# Designing a nanobody against an Amycolatopsis STAS domain protein

The target was a STAS domain-containing protein from an unclassified Amycolatopsis: MPSHENASAGSSADDSLVVARRHIDGVTVLTVTGEVDLLTVADFTAALGSVPPGPLALDLTGVTFLDSSGINAILRASGKVEAAGDRLLVIADIADETDTVGRPLRLSGADELLTFAPSVTAALARLR

The starting nanobody, numbered sequentially along its chain, was: QVQLVESGGGLVQAGGSLTLSCVASGRTDSINAMGWFRQAPGKEREFVAAISWEGGITNYADSVKGRFTISRDDAKNTVYLQMNSLKPEETAVYYCAALAVDEYEEVIRVKTYWGQGTQVTVSS

In silico complex, binder last:
């Protein structure tokens, strides 16, 4: 991926959040990398809102920090997708007690409101 | 290629007020949010407040809600942090941060740029 930073000018800036969108067999796949927190949640929410109607696979395996603001954004996105008659599947390791995403989801109780898949491939098989 | 310059720090008595400013320059058309973090000696940097460009949505750390107000001046690419009822434990270096958003071929990248910081000292 190209970078807007010159090596000499941009040594003080790092990607805080990256959201990649793909469309595969009628399913939108969002792959999220980095931090979802009070600083980045507006951009995360905007990325979720840009998804066209249809089934959504939300790949959170690259997320390194997830707080309550990010969890709330995911729950709102899930509600919107399901209200439209579609499904949202979250890719995260919910079983790992130390997982950066699974742990806060479980501690908040949000895991009871979401559906999970172990991989993008598994999610696509269920959403096609 | 975003540069941030903080100003407005200084010494203030407990219970006093102070306004911090942060001016952004360079490739500012990609800035999507700006905010403030602080770092007290021996502590990790912590979030204080942020304001988004779209919608003007503000977020605050629980410890500063009701006392601090973040605002912006689009014409000057400047954000302000009004700090009221300051407490000695809020002594720290305050850092401005800017989130720049770039979208290329279905990839959205959010980069964070940092200022060099401005010292705020709250005396008893």
């Amino acid at each position: 991926m190209p970078s807007h930073e010159n090596a000499s000018a941009g040594s003080s800036a790092d990607d805080s959040l990256v959201v990649a969108r793909r469309h595969i067999d009628g399913v939108t796949v969002l792959t999220v990398t980095g931090e979802v927190d009070l600083l980045t949640v507006a951009d995360f929410t905007a990325a979720l809102g840009s998804v066209p109607p249809g089934p959504l696979a939300l790949d959170l395996t690259g997320v390194t920090f997830l707080d309550s603001s990010g969890i709330n954004a995911i729950l709102r996105a899930s509600g919107k997708v399901e209200a439209a008659g579609d499904r949202l599947l979250v890719i995260a390791d919910i079983a790992d007690e130390t997982d950066t995403v699974g742990r806060p989801l479980r501690l908040s109780g949000a895991d009871e409101l979401l559906t999970f898949a172990p991989s993008v491939t598994a999610a696509l098989a269920r959403l096609r | 290629q975003v540069q941030l310059v903080e100003s407005g720090g200084g010494l203030v008595q407990a219970g006093g007020s102070l306004t911090l400013s942060c001016v952004a320059s360079g490739r500012t058309d990609s800035i999507n949010a700006m905010g403030w973090f602080r770092q007290a000696p021996g502590k990790e940097r912590e979030f204080v407040a942020a304001i988004s460009w779209e919608g003007g949505i503000t977020n605050y750390a629980d410890s500063v809600k009701g006392r601090f107000t973040i605002s912006r001046d689009d014409a000057k690419n400047t954000v302000y942090l009004q700090m009221n009822s300051l407490k000695p434990e809020e002594t720290a270096v305050y850092y401005c941060a800017a989130l720049a958003v770039d979208e290329y071929e279905e990839v959205i990248r959010v980069k964070t740029y940092w200022g060099q910081g401005t010292q705020v000292t709250v005396s008893s």

Every structure and outcome here came from a computer prediction, with nothing measured at the bench.

## CDR3 and the neighbouring loops

Design 1 made Ala100Val/Glu106Asp/Val110Leu in the binder's CDR3. Ala100 had no stable contact, Glu106 formed a salt bridge with target Arg21, and Val110 lay against target Leu17 and Asp43. The changes were expected to enhance affinity, and this became the incumbent, the best design so far and the base for further changes. Asp106 kept the bridge, Val100 still had no partner, and Leu110 also reached target Thr40. Leucine may have filled the space between the target's strand and helix better, though no change was tested alone.

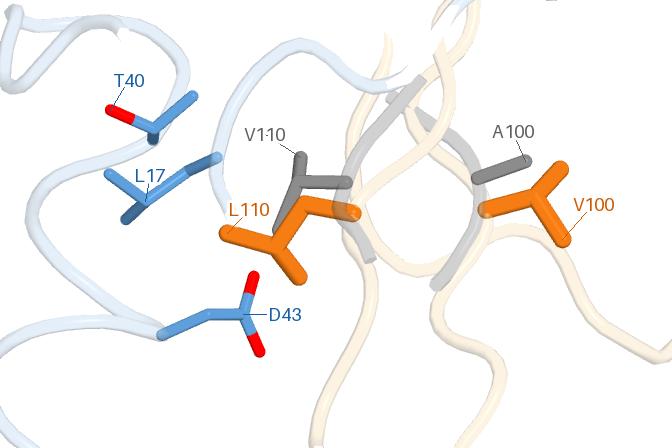
Val110Leu and Ala100Val with target Leu17, Thr40 and Asp43, showing old side chains in gray, new ones in orange and target residues in blue. Throughout, dashed lines are the polar contacts of just the one model drawn; the text counts only contacts that most of the models share.

Design 2 tried Glu54Ala/Val101Leu. Glu54 in CDR2 had no lasting contact, and Val101 in CDR3 grazed target Asp43. The result was a poorer predicted binder. Neither new residue engaged the target, and binder Leu110 lost target Thr40, suggesting an indirect effect on how the loop sat.

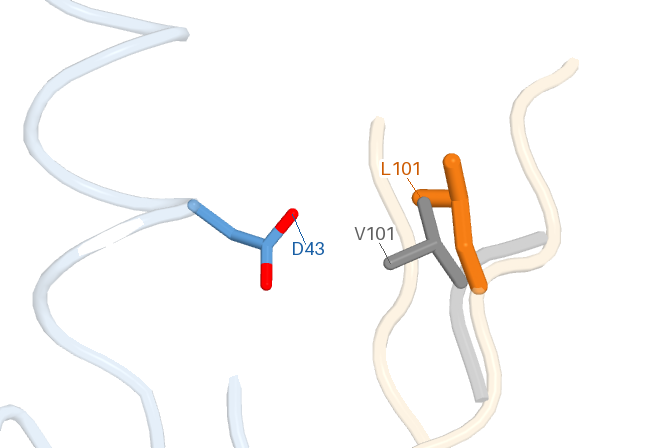
Val101Leu with target Asp43.

Design 3 combined Asn32Arg/Leu99Tyr/Leu110Trp. Asn32 in CDR1 hydrogen-bonded to target Asp43, Leu99 rested on target Leu39 and Thr40, and Leu110 met target Leu17, Thr40 and Asp43. It was far inferior by the score. No reliable binding arrangement emerged, so new contacts could not be read, but large aromatics may have crowded the target helix.

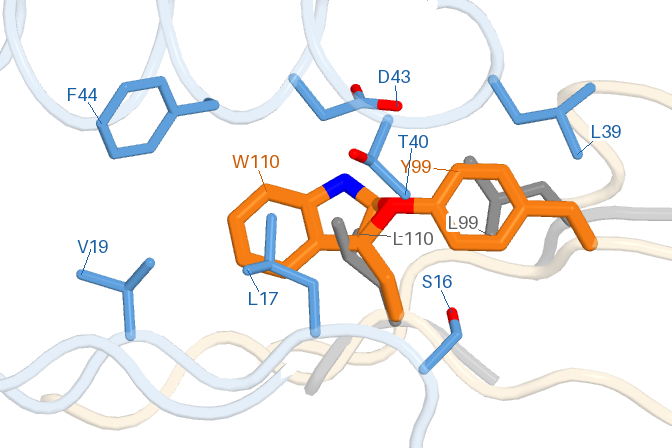
Leu110Trp and Leu99Tyr with target residues including Leu17, Leu39, Thr40 and Asp43.

In design 4, Asn32Val/Val107Glu/Arg109Trp replaced the hydrogen-bonding partner of target Asp43, a valine against target Ala20, and an arginine that bridged to target Asp15 and lay across target Val18. These changes were expected to reduce affinity sharply, and the binder could not be placed with confidence. Losing two partners for target aspartates while adding a negative charge was a plausible cause.

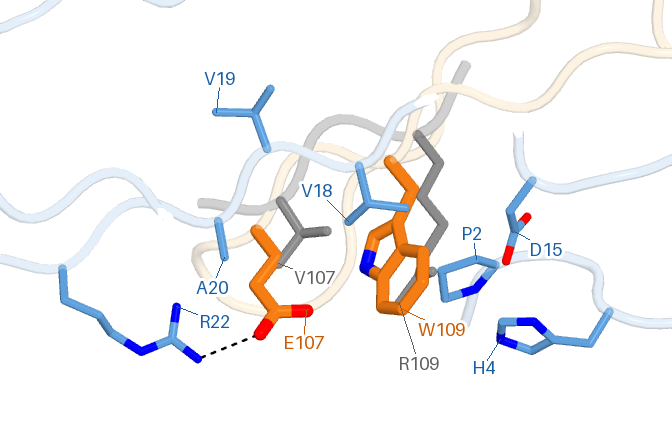
Arg109Trp and Val107Glu with target residues including Asp15, Val18 and Ala20.

## Along the paired strands

Design 5 introduced Ile108Phe/Thr112Ile where CDR3 paired, backbone to backbone, with a target strand. Ile108 paired with target Val19 and touched target Ala47, while Thr112 paired with target Asp14 and hydrogen-bonded to target Ser16. Predicted binding was much poorer. The backbone bonds survived, but Phe108 met target Asp43 instead of Ala47, and binder Val107 lost target Ala20. Ile112 leaned on target Asp14, Ser16 and Leu39, which perhaps failed to compensate for the missing hydroxyl.

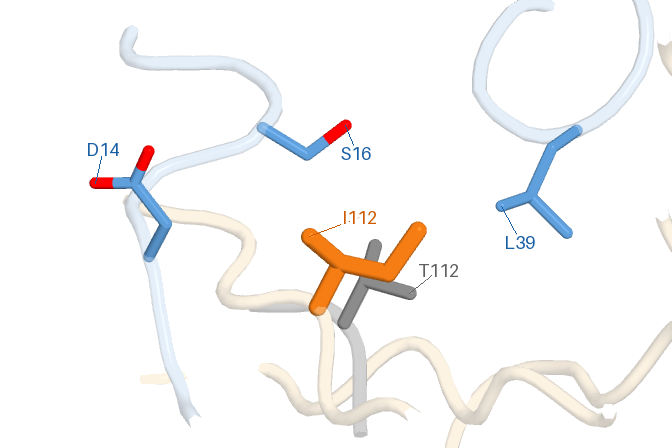
Thr112Ile with target Asp14, Ser16 and Leu39.

Design 6 carried Ala33Leu/Asp106Glu/Tyr113His. Ala33 in CDR1 brushed target Leu39, Asp106 bridged to target Arg21, and Tyr113 covered target Ser12 and Ala13. By the score it was inferior to the incumbent. Leu33 settled against target Leu39, Glu106 kept the bridge, and His113 retained only target Ala13. Elsewhere, binder Asn59 and Ile108 lost target Leu38 and Ala47 respectively, so the local gain may have cost packing farther away.

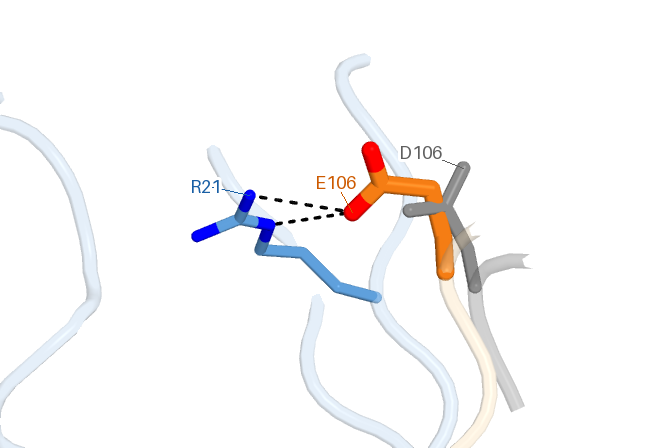
Asp106Glu with target Arg21.

Design 7 made Asp106Asn/Val107Leu/Leu110Ile, changing the salt bridge partner of target Arg21, the residue on target Ala20, and the leucine that reached target Thr40. A large reduction in affinity was predicted. Asn106 held target Arg21 by hydrogen bonding without the charge pair, and Ile110 no longer reached target Thr40. Those losses apparently outweighed new packing of Leu107 on target Val18 and of binder Val101 on target Asp43.

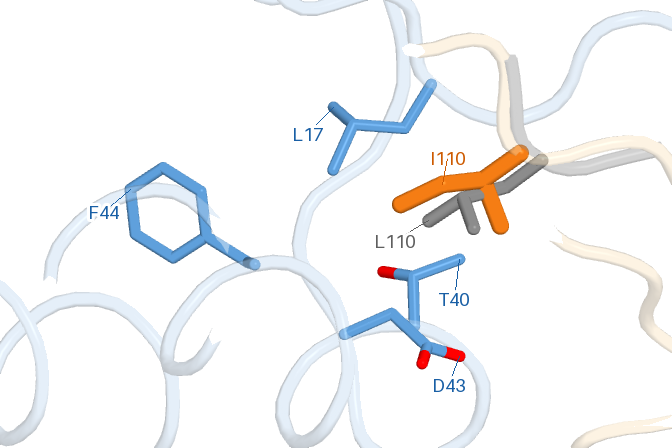
Leu110Ile with target Leu17, Thr40, Asp43 and Phe44.

Design 8, Asp106Glu/Tyr113Val, altered both ends of the binder strand, facing target Arg21 at one and target Ser12 and Ala13 at the other. It scored about level with the incumbent, which stayed. Glu106 kept the salt bridge, while Val113 made no stable contact. The binder shifted, losing packing on target Ala47 and Thr40 and its backbone bond from Thr112 to target Asp14. The contacts did not explain why this cost so little.

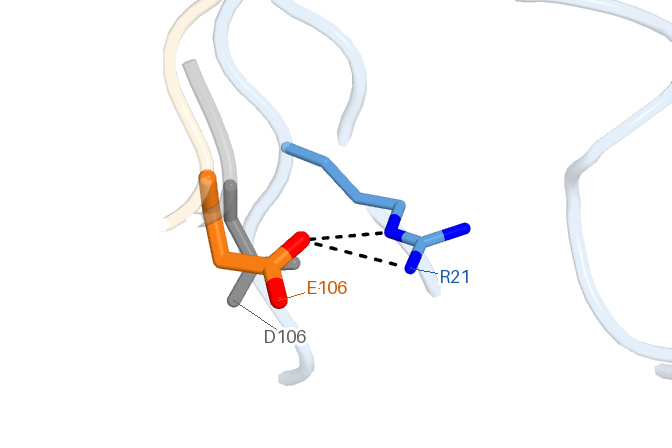
Asp106Glu with target Arg21.

Design 9 tried Asn32Gly/Tyr113Lys, removing the amide bonded to target Asp43 and the ring over target Ser12 and Ala13. Predicted affinity was essentially unchanged, and neither change was kept. Gly32 only skimmed target Asp43, Lys113 found no steady partner, and the same contacts with target Ala47, Thr40 and Asp14 disappeared as in design 8. Neither Asn32 nor Tyr113 seemed essential.

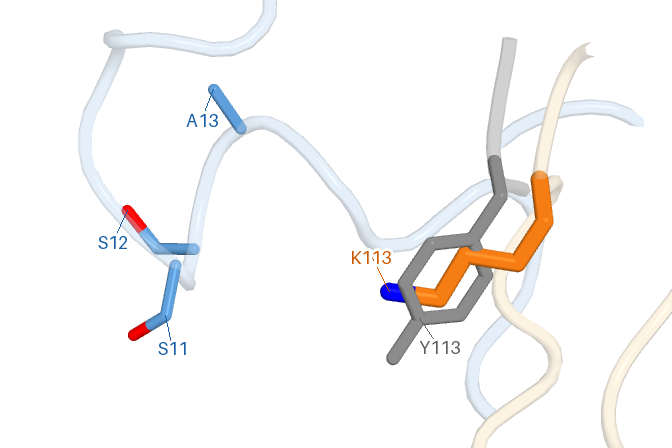
Tyr113Lys with target Ser11, Ser12 and Ala13.

## The loops around target Leu38 and Leu39, and the adjoining strand

Design 10 combined Asn59Val/Lys111Asn/Thr112Gly. Asn59 in CDR2 sat against target Leu38, Lys111 lightly touched target Ala13 through Ser16, and Thr112 bonded to target Asp14 and Ser16. It was a far poorer predicted binder, with no trustworthy placement on the target. Glycine lacks threonine's hydroxyl and its preference for strands, so this end of the pairing may have loosened.

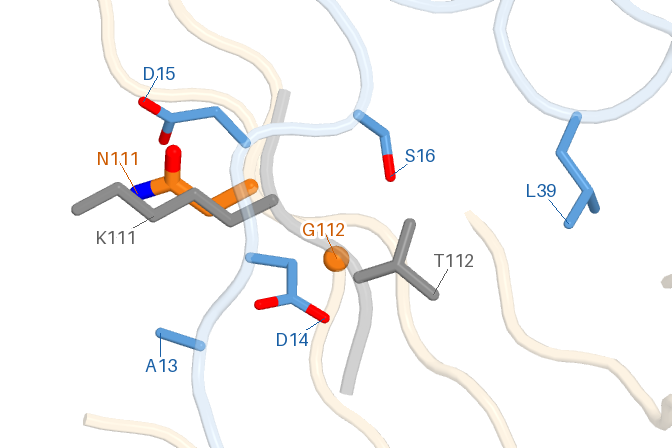
Thr112Gly and Lys111Asn with target Ala13 through Ser16 and Leu39.

Design 11 made Ala50Pro/Asp106Tyr/Val107Leu. Ala50 in CDR2 grazed target Leu38 and Leu39, Asp106 bridged to target Arg21, and Val107 touched target Ala20. The score placed it far below the incumbent. Pro50 had no stable contact, Tyr106 kept only the backbone bond to target Arg21, and Leu107 spanned target Val18 and Ala20. The lost charge pair was a likely cause, although proline could also have strained CDR2.

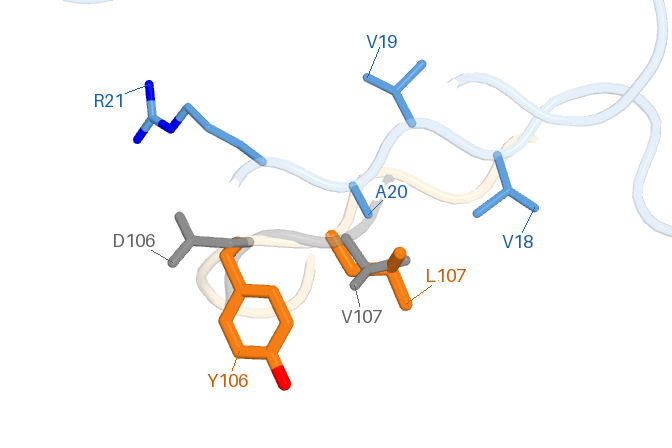
Asp106Tyr and Val107Leu with target Val18 through Arg21.

Design 12 introduced Asn32Arg/Ala33Arg/Ile108Leu. Asn32 hydrogen-bonded to target Asp43, Ala33 brushed target Leu39, and the Ile108 side chain touched target Ala47. This was a better predicted binder and became the incumbent. Both arginines formed salt bridges with target Asp43, and Arg33 also lay against target Leu39 and bonded to its backbone. Leu108 kept the strand pairing and packed against target Val19 and Asp43. Positive charge beside the helix's aspartate probably helped, though the changes were not separated. Asn32Arg had also appeared in design 3, so its companions evidently mattered.

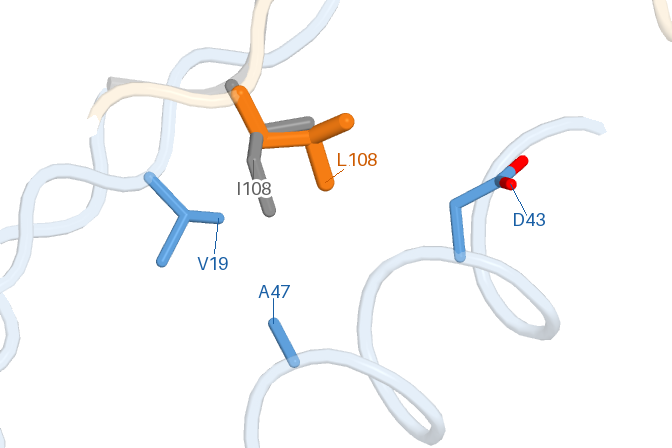
Ile108Leu with target Val19, Asp43 and Ala47.

Design 13 tried Ala50Ser/Asp106Asn/Arg109Asn. Ala50 just reached target Leu39, while Asp106 and Arg109 bridged to target Arg21 and Asp15 respectively. The changes were expected to reduce affinity greatly. The asparagines still packed against target Arg21 and Val18, but both bridges were gone, suggesting that packing could not replace charge. Ser50 had no lasting contact, and binder framework residue Phe47 lost target Leu39.

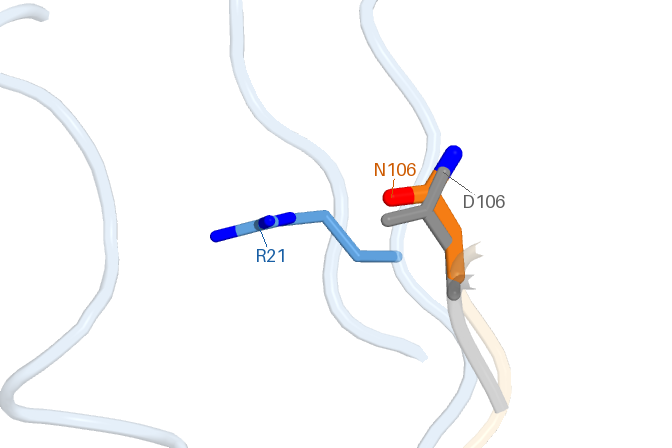
Asp106Asn with target Arg21.

## The target helix and the strand beside it

Design 14 carried Val101Lys/Val107Trp/Lys111Thr. Val101 grazed target Asp43, Val107 rested on target Ala20, and Lys111 skimmed target Asp14 through Ser16. It proved far inferior by the score, even though Lys101 bridged to target Asp43 and Thr111 hydrogen-bonded to target Asp15. Trp107 stayed on target Ala20, but binder Asp106 and Phe47 lost their packing on target Arg21 and Leu39 respectively. The bulkier residues may have disturbed the overall fit.

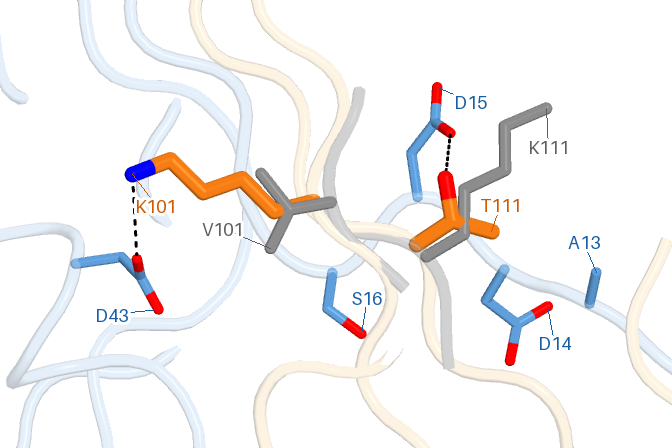
Lys111Thr and Val101Lys with target Ala13 through Ser16 and Asp43.

In design 15, Arg32Thr/Asp106Ser/Leu108Tyr replaced salt bridge partners of target Asp43 and Arg21, along with the leucine on target Val19 and Asp43. Predicted affinity fell steeply. Thr32 and Tyr108 both hydrogen-bonded to target Asp43, Ser106 kept only its backbone bond, and binder Val107 lost target Ala20. Neutral hydroxyls seemed poor substitutes for the charge pairs.

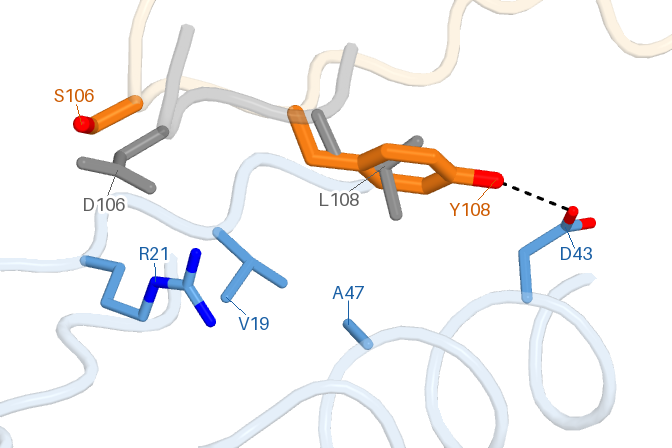
Leu108Tyr and Asp106Ser with target Val19, Arg21, Asp43 and Ala47.

Design 16 made Arg32His/Asp106Ile/Tyr113Val. Arg32 and Asp106 bridged to target Asp43 and Arg21, and Tyr113 lightly touched target Ser11 through Ala13. The outcome was a much poorer predicted binder whose position on the target was uncertain. Since Tyr113Val had been tolerated in design 8, removing the charged side chains was the likelier cause.

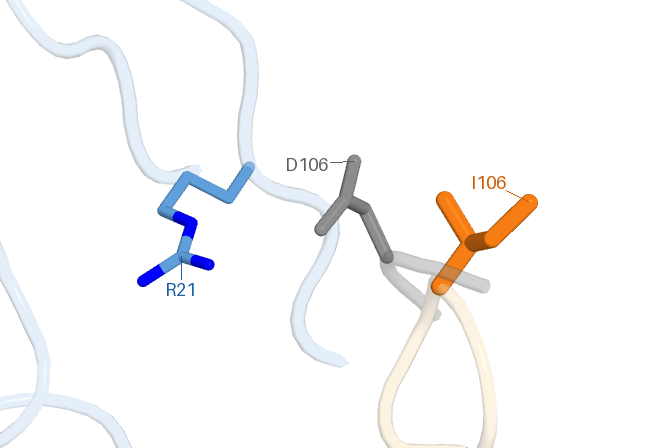
Asp106Ile with target Arg21.

Design 17 tried Asn59Tyr/Val101Pro, at residues that only grazed target Leu38 and Asp43 respectively. It was superior by the score and took over as the incumbent. Tyr59 lightly touched target Leu38 and Ala42, Pro101 had no stable contact, and binder Leu108 lost its packing on target Asp43. These contacts did not explain the gain, though proline may have stiffened CDR3 in a suitable shape.

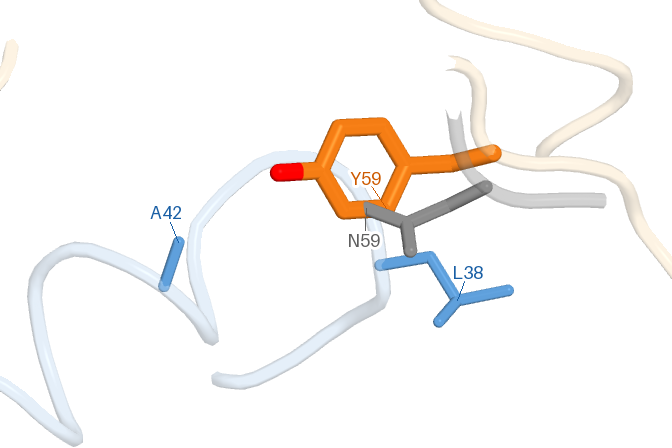
Asn59Tyr with target Leu38 and Ala42.

Design 18 combined Arg32Lys/Leu108Tyr/Thr112Phe. Arg32 bridged to target Asp43, Leu108 paired with the backbone of target Val19, and Thr112 bonded to target Asp14 and Ser16. The changes were expected to reduce affinity and were dropped. Lys32 kept the bridge, and Tyr108 packed against and hydrogen-bonded to target Asp43. Phe112 touched target Ser16 without the hydrogen bond, and binder Leu110 lost target Leu17, so the rings may have unsettled the strand between them.

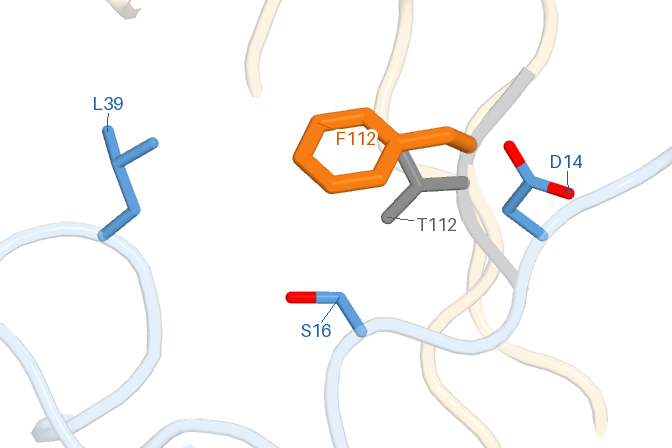
Thr112Phe with target Asp14, Ser16 and Leu39.

## The whole interface

Design 17 was the best overall, a far better predicted binder than the start, with a confidently modelled interface. It carried Ala100Val/Glu106Asp/Val110Leu from design 1, Asn32Arg/Ala33Arg/Ile108Leu from design 12, and its own Asn59Tyr/Val101Pro.

Its sequence was: QVQLVESGGGLVQAGGSLTLSCVASGRTDSIRRMGWFRQAPGKEREFVAAISWEGGITYYADSVKGRFTISRDDAKNTVYLQMNSLKPEETAVYYCAALVPDEYEDVLRLKTYWGQGTQVTVSS

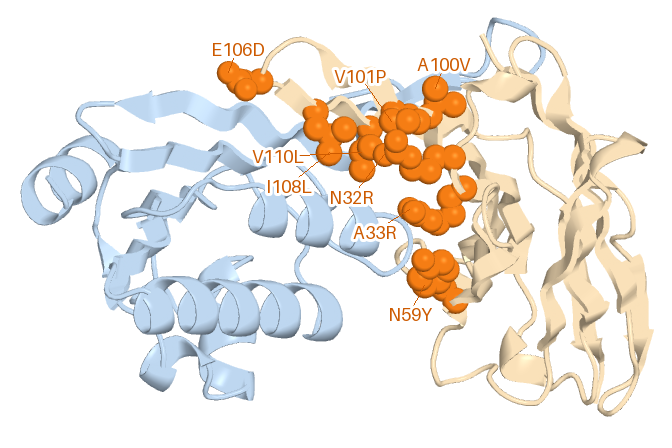
The final complex, with the target in pale blue, the binder in pale orange and side chains that differ from the start as orange spheres.

Because changes always came in groups, the preferences at single positions remained inferences. The predictions favored a CDR3 strand, binder residues 106 to 112, paired along target Asp14 to Arg21 with complementary charges. Binder position 106 suited an acid, Asp or Glu, facing target Arg21, while Arg109 and Lys111 faced target Asp15. Moderate aliphatic side chains suited binder positions 107, 108 and 110 (Val, Leu and Leu), and Thr112 supplied a hydroxyl for target Ser16.

Beside that strand, the predictions favored binder Arg32 and Arg33 against target Asp43, with binder Phe37, Phe47 and Leu99 covering the hydrophobic patch at target Leu38 and Leu39. Binder framework residues Leu4, Trp114 and Gln116 added hydrogen bonds around target Gly10 to Asp14. The binder's Tyr59 and Pro101 were favored together despite little contact, and its position 113 tolerated substitution.

The clearest thing to avoid was losing the acid at binder position 106, since every such design was a far poorer predicted binder. Designs that replaced Val107, Arg109 or Thr112, or put an aromatic ring at 108 or 110, also always scored lower, even when they gained new contacts.